# Mutating a nanobody against an archaeal HD domain protein

The target was an HD domain-containing protein from Archaea, possibly a single domain of it: MNKRCEEVLRRYFAEVPFIIEKACELAESMLGEGSHGLSHTIRVLDLALQIGRVEGANLEVLALAAILHDIARPLEDKGRIKDHAQEGARIVRSFLSKLRYPHVDEVAHAIEAHRFSTNIEPRTLEAKILSDADKIDALGAIGIARVFMYAGEKGRSIEDSIKHFEEKILRLKDLMYTETGKRIAQERHKIVEEFVNILKKELI

The starting binder was a nanobody (VHH): QVQLVETGGGLVQPGGSLRLSCTASGFTSPILFSTWYRQAPGKQRELVAVILSFIDYTNYTDSVRGRFTISRDNTKNMVYLQMNSLKPEDTAVYYCNVNASSSWGQGTQVTVSS

Co-folded model of the target and the binder:
């Protein structure tokens, strides 16, 4: 099991369930070491479990959904599929069913509903928490870093990145489902808002 | 107690081909996925390819995509890596793994002479 995955999970589980261990191994194999997808996945796992513990979620379902939510992302990024949430849910149903996991549908639903592009509203607490955690990782200092890492990869200007902050990132705090998600998003939003304001003053 | 044995390495000219084989034994749970890794001298072991056993899915690191093909034979617990259009930068010890086991084989050396 990946060390970072284990370090997060030990804060929430006295013994990491076998199924969660296998999920971490699958995610590591599918997202790869050089992918921002694995690092993002580990942060989303930690955020989701923090929120889930406070909100009273099923932490096992939530951990599985968080670990596995982006495993089809490399296919979408290469244009091979339209929506990694939908294809990811299909892969995850097969994986969990092979292992005879009893809550396959709850995990798959959370993954299907974590992006608006699937046009599926989260119906469960776990799906709502995953949606919140995924958005929260686009906020705060890490969110700022991710925007500019992506901009460097794609040749986007600083000005285009500011537009992205204004059109999307600075609106995310208003899209939270859970009370705990709202509080975390508000704190991280302040960091992004201040950064963007300062950055605009330093541009000529 | 997972035991992994890699074979099929060797010395090859640039543009050549090799086929690696991996035998896996001693596992206590179903094989869910299989991987190939490689390690060049002084570098960390890196993922090369993955194949899932429960759905039709393969994926590759970008530097080998289109040149390498991972495959498996479920009846023999065998995993293969077909390596075509080999380049000097593919020179490494190649390792297989199943289910991200903590056990590793000795690997098989692939050397692409320039």
């Amino acid at each position: 099991m990946n060390k970072r995955c284990e370090e997060v999970l030990r804060r929430y589980f006295a013994e990491v369930p076998f199924i969660i261990e296998k999920a971490c191994e699958l995610a590591e194999s599918m997202l790869g070491e050089g992918s921002h997808g694995l690092s993002h996945t580990i942060r989303v796992l930690d955020l989701a479990l923090q929120i889930g513990r406070v909100e009273g979620a099923n932490l096992e379902v939530l951990a599985l959904a968080a670990i596995l939510h982006d495993i089809a992302r490399p296919l979408e990024d290469k244009g091979r599929i339209k929506d990694h949430a939908q294809e990811g849910a299909r892969i995850v149903r097969s994986f969990l069913s092979k292992l005879r996991y009893p809550h396959v549908d709850e995990v798959a639903h959370a993954i299907e509903a974590h992006r608006f592009s699937t046009n599926i509203e989260p119906r469960t607490l776990e799906a709502k928490i995953l949606s919140d955690a995924d958005k929260i990782d686009a906020l705060g200092a890490i969110g700022i870093a991710r925007v500019f890492m992506y901009a460097g990869e794609k040749g986007r200007s600083i000005e285009d990145s500011i537009k992205h902050f204004e059109e999307k990132i600075l609106r995310l705090k208003d899209l939270m489902y859970t009370e705990t998600g709202k509080r975390i998003a508000q704190e991280r939003h302040k960091i992004v808002e201040e950064f963007v304001n300062i950055l605009k003053k330093e541009l000529i | 107690q997972v035991q992994l044995v890699e074979t099929g390495g060797g010395l090859v000219q640039p543009g050549g081909s090799l086929r690696l084989s991996c035998t896996a034994s001693g596992f206590t749970s179903p094989i869910l996925f299989s991987t190939w890794y490689r390690q060049a001298p002084g570098k960390q072991r890196e993922l090369v390819a993955v194949i899932l056993s429960f759905i039709d899915y393969t994926n590759y690191t970008d530097s080998v995509r289109g040149r390498f093909t991972i495959s498996r034979d479920n009846t023999k617990n065998m995993v293969y890596l077909q390596m075509n259009s080999l380049k000097p930068e593919d020179t490494a010890v190649y390792y297989c793994n199943v289910n991200a086991s903590s056990s590793w084989g000795q690997g098989t050396q692939v050397t692409v002479s320039s």

The site was largely helical. On the target, L26, M30, L75, I91, F95 and L99 offered hydrophobic surface, bordered by polar residues such as E25, S29, S94 and K98. The binder met it with L32 and F33 of CDR1, V50, L52, F54, I55 and Y57 of CDR2, and A100 of CDR3. In the binder's framework, L47 touched target S29 and D62 formed a salt bridge with target K78. Numbering is sequential along each chain, not by an antibody scheme.

All structures and binding outcomes described here were computed rather than measured. Each trial mutated the best design so far, called the template.

## Trial 1: L32→I and F54→M

L32→I with F54→M greatly reduced predicted binding. Binder L32 had rested on target K98 and L99, while the ring of binder F54 lay against target L26, I91, S94 and F95. The mutations preserved hydrophobicity but changed shape, moving a branch and replacing a ring with a flexible chain. No reliable pose emerged to show which mattered, and the template stayed.

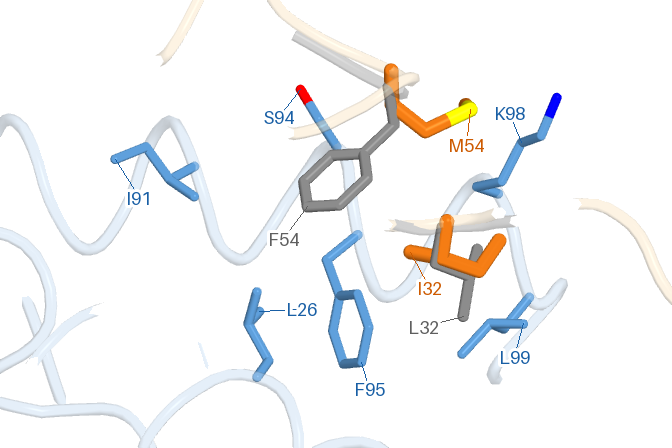
Binder L32→I and F54→M with target L26, I91, F95, K98 and L99; old side chains are gray, new ones orange and target residues blue. In every panel, a dashed line is a polar contact in that particular model; the text counts only contacts that most of the models share.

## Trial 2: L52→I and F54→Q

According to the prediction, L52→I and F54→Q made the binder far worse at holding the target. In CDR2, L52 had touched target M30. Glutamine at the nearby position 54 would bring a polar amide to a mostly hydrophobic patch, a plausible cost, although the variant's placement was too uncertain to confirm it. Neither mutation was kept.

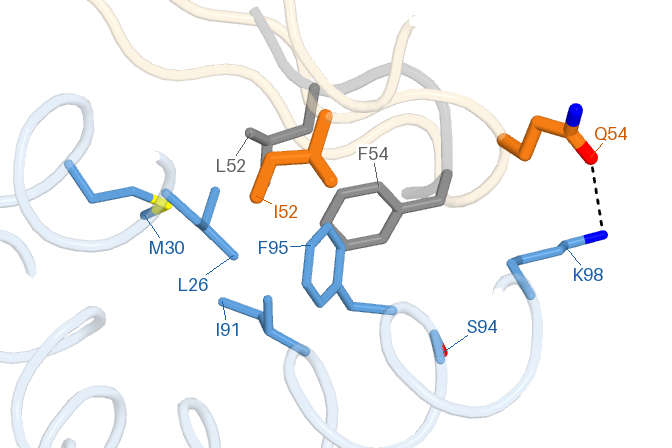
Binder L52→I and F54→Q with target L26, M30, I91 and F95.

## Trial 3: P30→S, F33→A and A100→P

Together, P30→S, F33→A and A100→P pushed predicted binding sharply upward. Binder F33 had covered target E25, L26 and S29, whereas alanine only grazed S29. In CDR3, proline retained the contact with target E25 and added E28. Binder position 30 made no lasting contact as either residue.

The pose shifted. Binder L47 reached target L75, binder I55 met target S94, and the F54 backbone hydrogen-bonded to that same serine. Binder L32, V50 and Y57 lost their packing on target L99, S29 and L75, respectively. Removing a bulky ring may have let the binder settle differently while proline stiffened CDR3, but no mutation could be credited alone. All three entered the template.

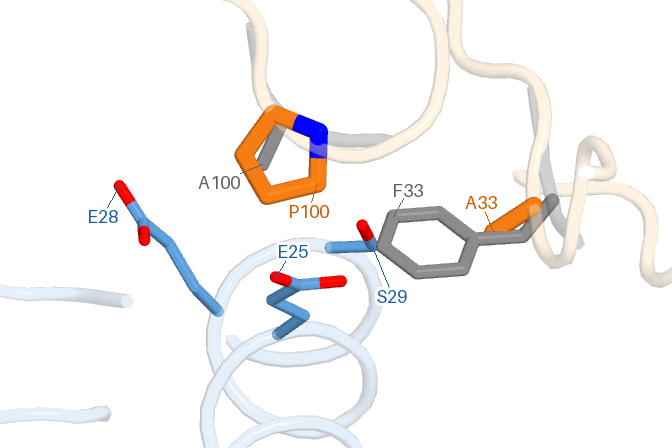
Binder F33→A and A100→P with target E25, E28 and S29.

## Trial 4: T35→P, L52→N and I55→M

Relative to the template, T35→P, L52→N and I55→M severely weakened the modelled association. Binder T35 had touched target S29, and binder L52 and I55 had met target M30 and the R90/S94 pair, respectively. Proline removes a backbone hydrogen-bond donor, and asparagine is a poor partner for methionine. Either might have contributed, but no dependable pose was found, and the variant was dropped.

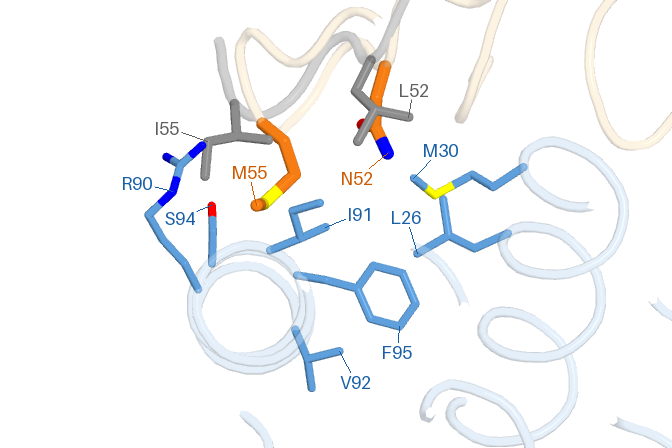
Binder L52→N and I55→M with target M30, R90 and S94.

## Trial 5: Y57→N and N59→Q

Predicted affinity fell steeply following Y57→N and N59→Q. In CDR2, Y57 had spanned target M30, E87 and I91, and N59 had hydrogen-bonded to the backbone of target R73. Asparagine offers much less surface than tyrosine, and the longer glutamine might misplace the amide. These explanations remained inferences, since the complex could not be modelled with confidence. The template was retained.

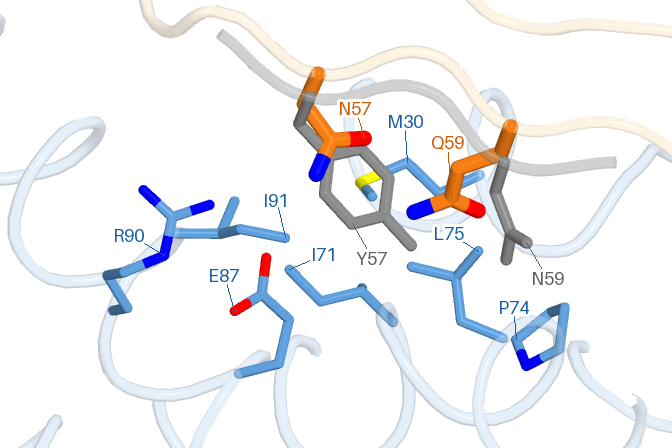
Binder Y57→N and N59→Q with target M30, L75, E87 and I91.

## Trial 6: I55→W and P100→I

The effect of I55→W and P100→I was a large loss of predicted binding. Binder I55 had lain against target R90 and S94, and binder P100 against target E25 and E28. Tryptophan demands more room, and isoleucine lacks proline's backbone restraint. With no trustworthy pose, crowding and loop flexibility could not be told apart. Both mutations were discarded.

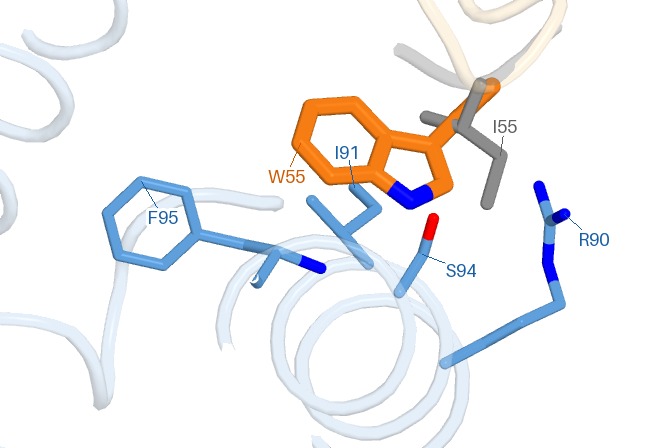
Binder I55→W with target R90, I91, S94 and F95.

## Trial 7: F54→M, I55→T and Y57→F

In the model, F54→M, I55→T and Y57→F left the binder much less able to hold the target. These CDR2 positions had covered target residues from E87 to K98, as well as L26 and M30. Threonine reduced the hydrophobic surface at position 55, and phenylalanine removed a hydroxyl from a ring next to target E87. The variant found no convincing placement, so the cause stayed unresolved and the template stood.

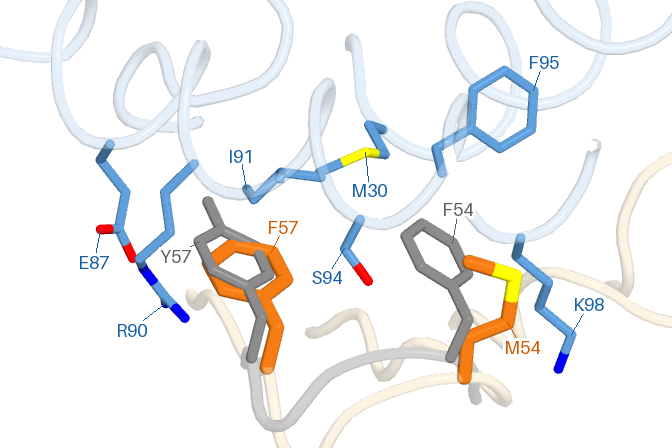
Binder F54→M and Y57→F with target M30, E87, I91, F95 and K98.

## Trial 8: F54→L and D56→E

F54→L and D56→E drove computed binding far downward. Binder F54 had extended across target L26, I91, S94, F95 and K98, while binder D56 only brushed target R90. Leucine's shorter, branched side chain may have fitted that patch poorly, but the lengthened acid was not cleared of blame, and the pose was uncertain. Neither change was adopted.

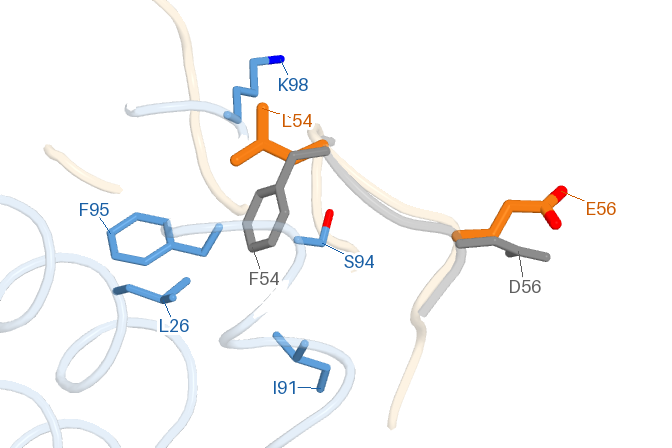
Binder F54→L and D56→E with target L26, I91, S94, F95 and K98.

## Trial 9: L32→V and N59→Y

Compared with the template, L32→V and N59→Y greatly weakened the predicted association. Valine could have fallen short of target F95, which binder L32 had touched. Tyrosine replaced the small amide bonded to the target R73 backbone with a bulky ring. No reliable complex was available to check either idea, and the variant was set aside.

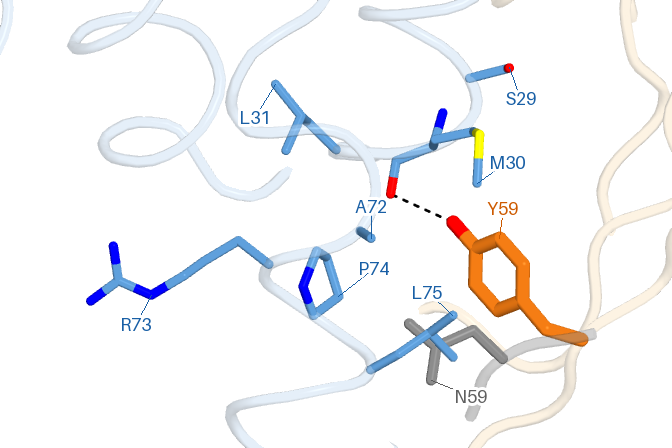
Binder N59→Y with target A72, R73, P74 and L75.

## Trial 10: N59→Q and N99→E

Expected affinity decreased sharply after N59→Q and N99→E. The first mutation again lengthened the binder's link to the target R73 backbone. The second put a negative charge in CDR3, at a position that had lightly touched target S29. Repulsion from nearby target E25 and E28 was possible, but the pose was unreliable and N59→Q had already appeared in a losing variant. The template did not change.

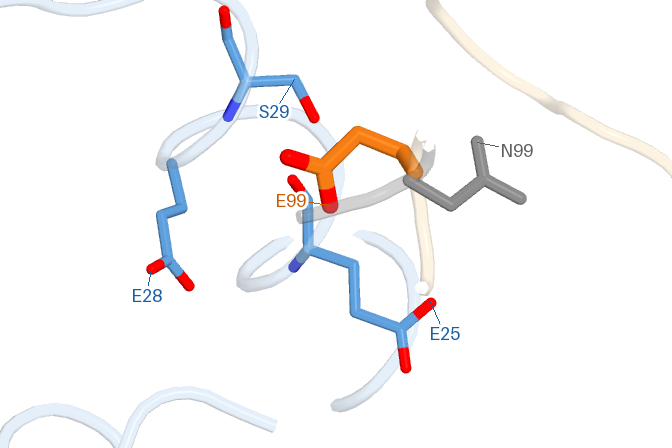
Binder N99→E with target E25, E28 and S29.

## Trial 11: V50→R, Y57→F and P100→F

Combining V50→R, Y57→F and P100→F cut predicted binding heavily. Binder V50 had only skimmed target S29, and arginine introduced length and charge there. Binder Y57 lost its hydroxyl beside target E87, and a large aromatic replaced the compact proline against target E25 and E28. Crowding was conceivable, though no credible pose demonstrated it. None of the three was carried forward.

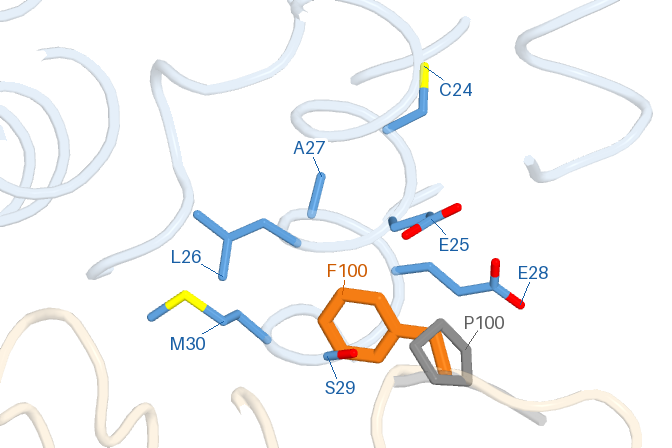
Binder P100→F with target E25, L26, E28 and S29.

## Trial 12: L52→I and F54→M

The prediction indicated that L52→I and F54→M made the binder better at holding the target. Binder I52 kept target M30 and added L26. Binder M54 retained target F95 and K98 and reached L99, giving up L26, I91 and S94, including the backbone hydrogen bond.

As the pose shifted, binder S29 met target E25, and binder S30 hydrogen-bonded to target K22 and E25. Binder I55, Y57 and P100 lost contact with target R90, M30 and E25, respectively.

Each mutation had previously appeared in losing combinations. Here they seemed complementary, with isoleucine taking over target L26 as methionine moved toward L99, although the trial 3 mutations may also have helped. Both joined the template.

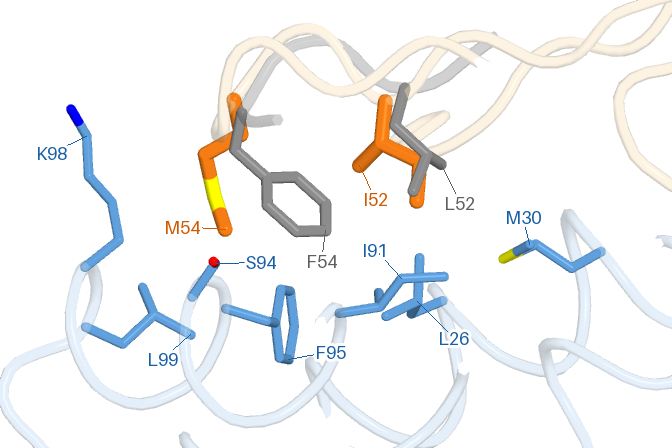
Binder L52→I and F54→M with target L26, M30, F95, K98 and L99.

## Trial 13: A33→I and S101→N

A33→I and S101→N sent modelled binding steeply downward. Binder A33 had sat against target S29 and M30, with a backbone hydrogen bond to the serine; isoleucine kept only M30. Binder S101 had fitted against target G32, E33 and L38, whereas asparagine made a backbone hydrogen bond to target K78 in a different pose. The larger side chains may have prevented the earlier close approach. Both were rejected.

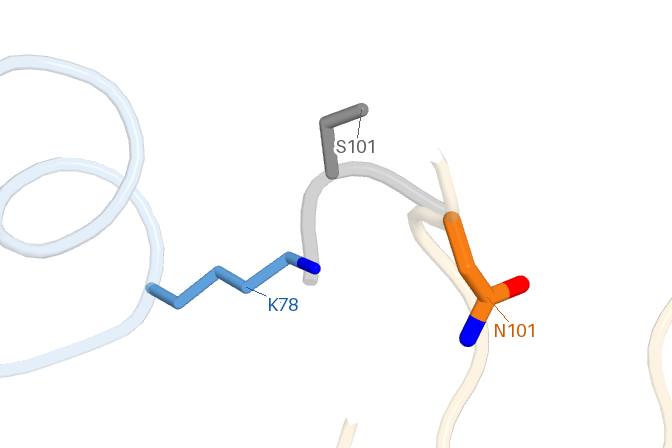
Binder S101→N with target K78.

## Trial 14: I52→T, Y57→N and N99→Y

Against the template, I52→T, Y57→N and N99→Y markedly weakened the computed association. Binder I52 left target L26 and M30, Y57's packing on target E87 and I91 vanished, and so did the hydrogen bonds from binder Y57 and N99 to target E87 and E28.

The binder moved elsewhere. Its T52 touched target F116 and hydrogen-bonded to E121, its N57 also met E121, and its Y99 lay on target F116, K168, R171 and L175. These new contacts apparently did not compensate for the lost ones, and the template remained.

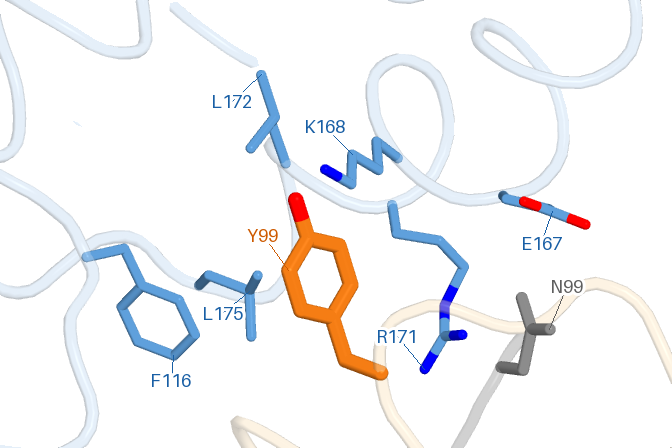
Binder N99→Y with target F116, K168, R171 and L175.

## Trial 15: P100→S and S101→G

Predicted affinity decreased following P100→S and S101→G. Binder P100 had nestled against target S29 through G32. Serine hydrogen-bonded to the target backbone from E28 through L31, but packed only on S29. Glycine lost binder S101's contacts with target G32, E33 and L38.

Binder E46 and N59 gained target K78 and L75, respectively, but CDR1 lost the S30 hydrogen bond to target E25 and the A33 backbone bond to target S29. Reduced packing and a looser CDR3 probably outweighed the new bonds. The pair was not kept.

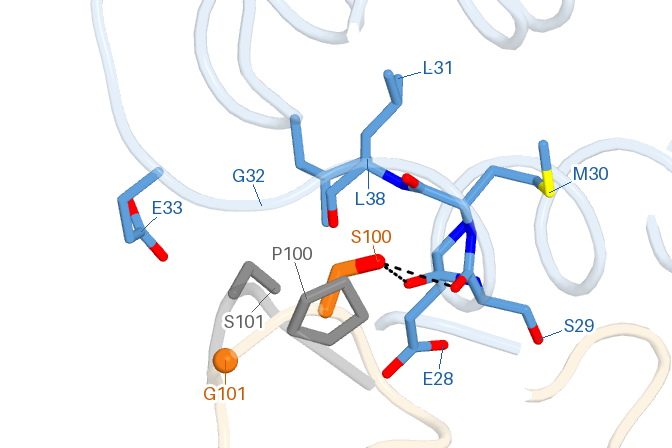
Binder P100→S and S101→G with target E28 through E33 and L38.

## The resulting design

The best design came from trial 12 and carried P30→S, F33→A, L52→I, F54→M and A100→P. Its interface was modelled with confidence, and its predicted binding far exceeded that of the starting binder.

Its sequence was: QVQLVETGGGLVQPGGSLRLSCTASGFTSSILASTWYRQAPGKQRELVAVIISMIDYTNYTDSVRGRFTISRDNTKNMVYLQMNSLKPEDTAVYYCNVNPSSSWGQGTQVTVSS

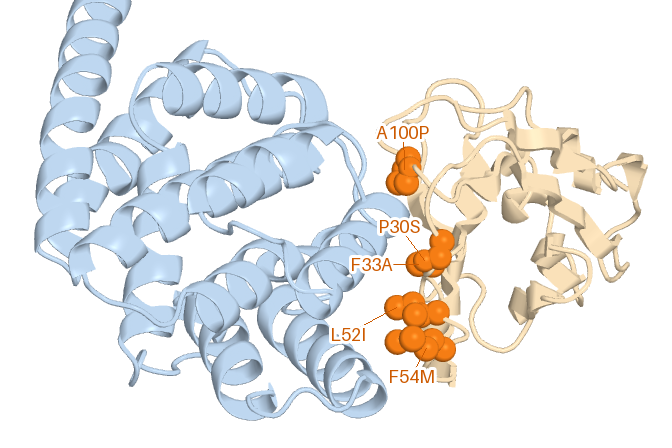
The final complex, with the target pale blue, the binder pale orange and side chains differing from the start shown as orange spheres.

## What the target wants from a binder

The predictions favored a hydrophobic core of well-matched shapes: binder L32 and I52 on target L26, binder M54 on target F95, K98 and L99, binder I55 on target S94, and binder Y57 on target I91. Framework L47 and CDR2 V50 covered target L75.

Against target S29 through E33, the favored binder residues were compact: A33, P100 and S101. Around them, neutral polar groups served the target's charged edge, with binder S30 bonding to K22 and E25, binder N99 to E28, and binder Y57 and N59 to E87. Binder D62 added a salt bridge to target R80.

The predictions disfavored combinations that put polar side chains at binder positions 52 or 54, bulk at 33 or 100, or glycine at 101, as well as those replacing Y57, N59 or N99. Because mutations always came in groups, these preferences were inferred from combinations, and even a conservative substitution could fare differently with different partners.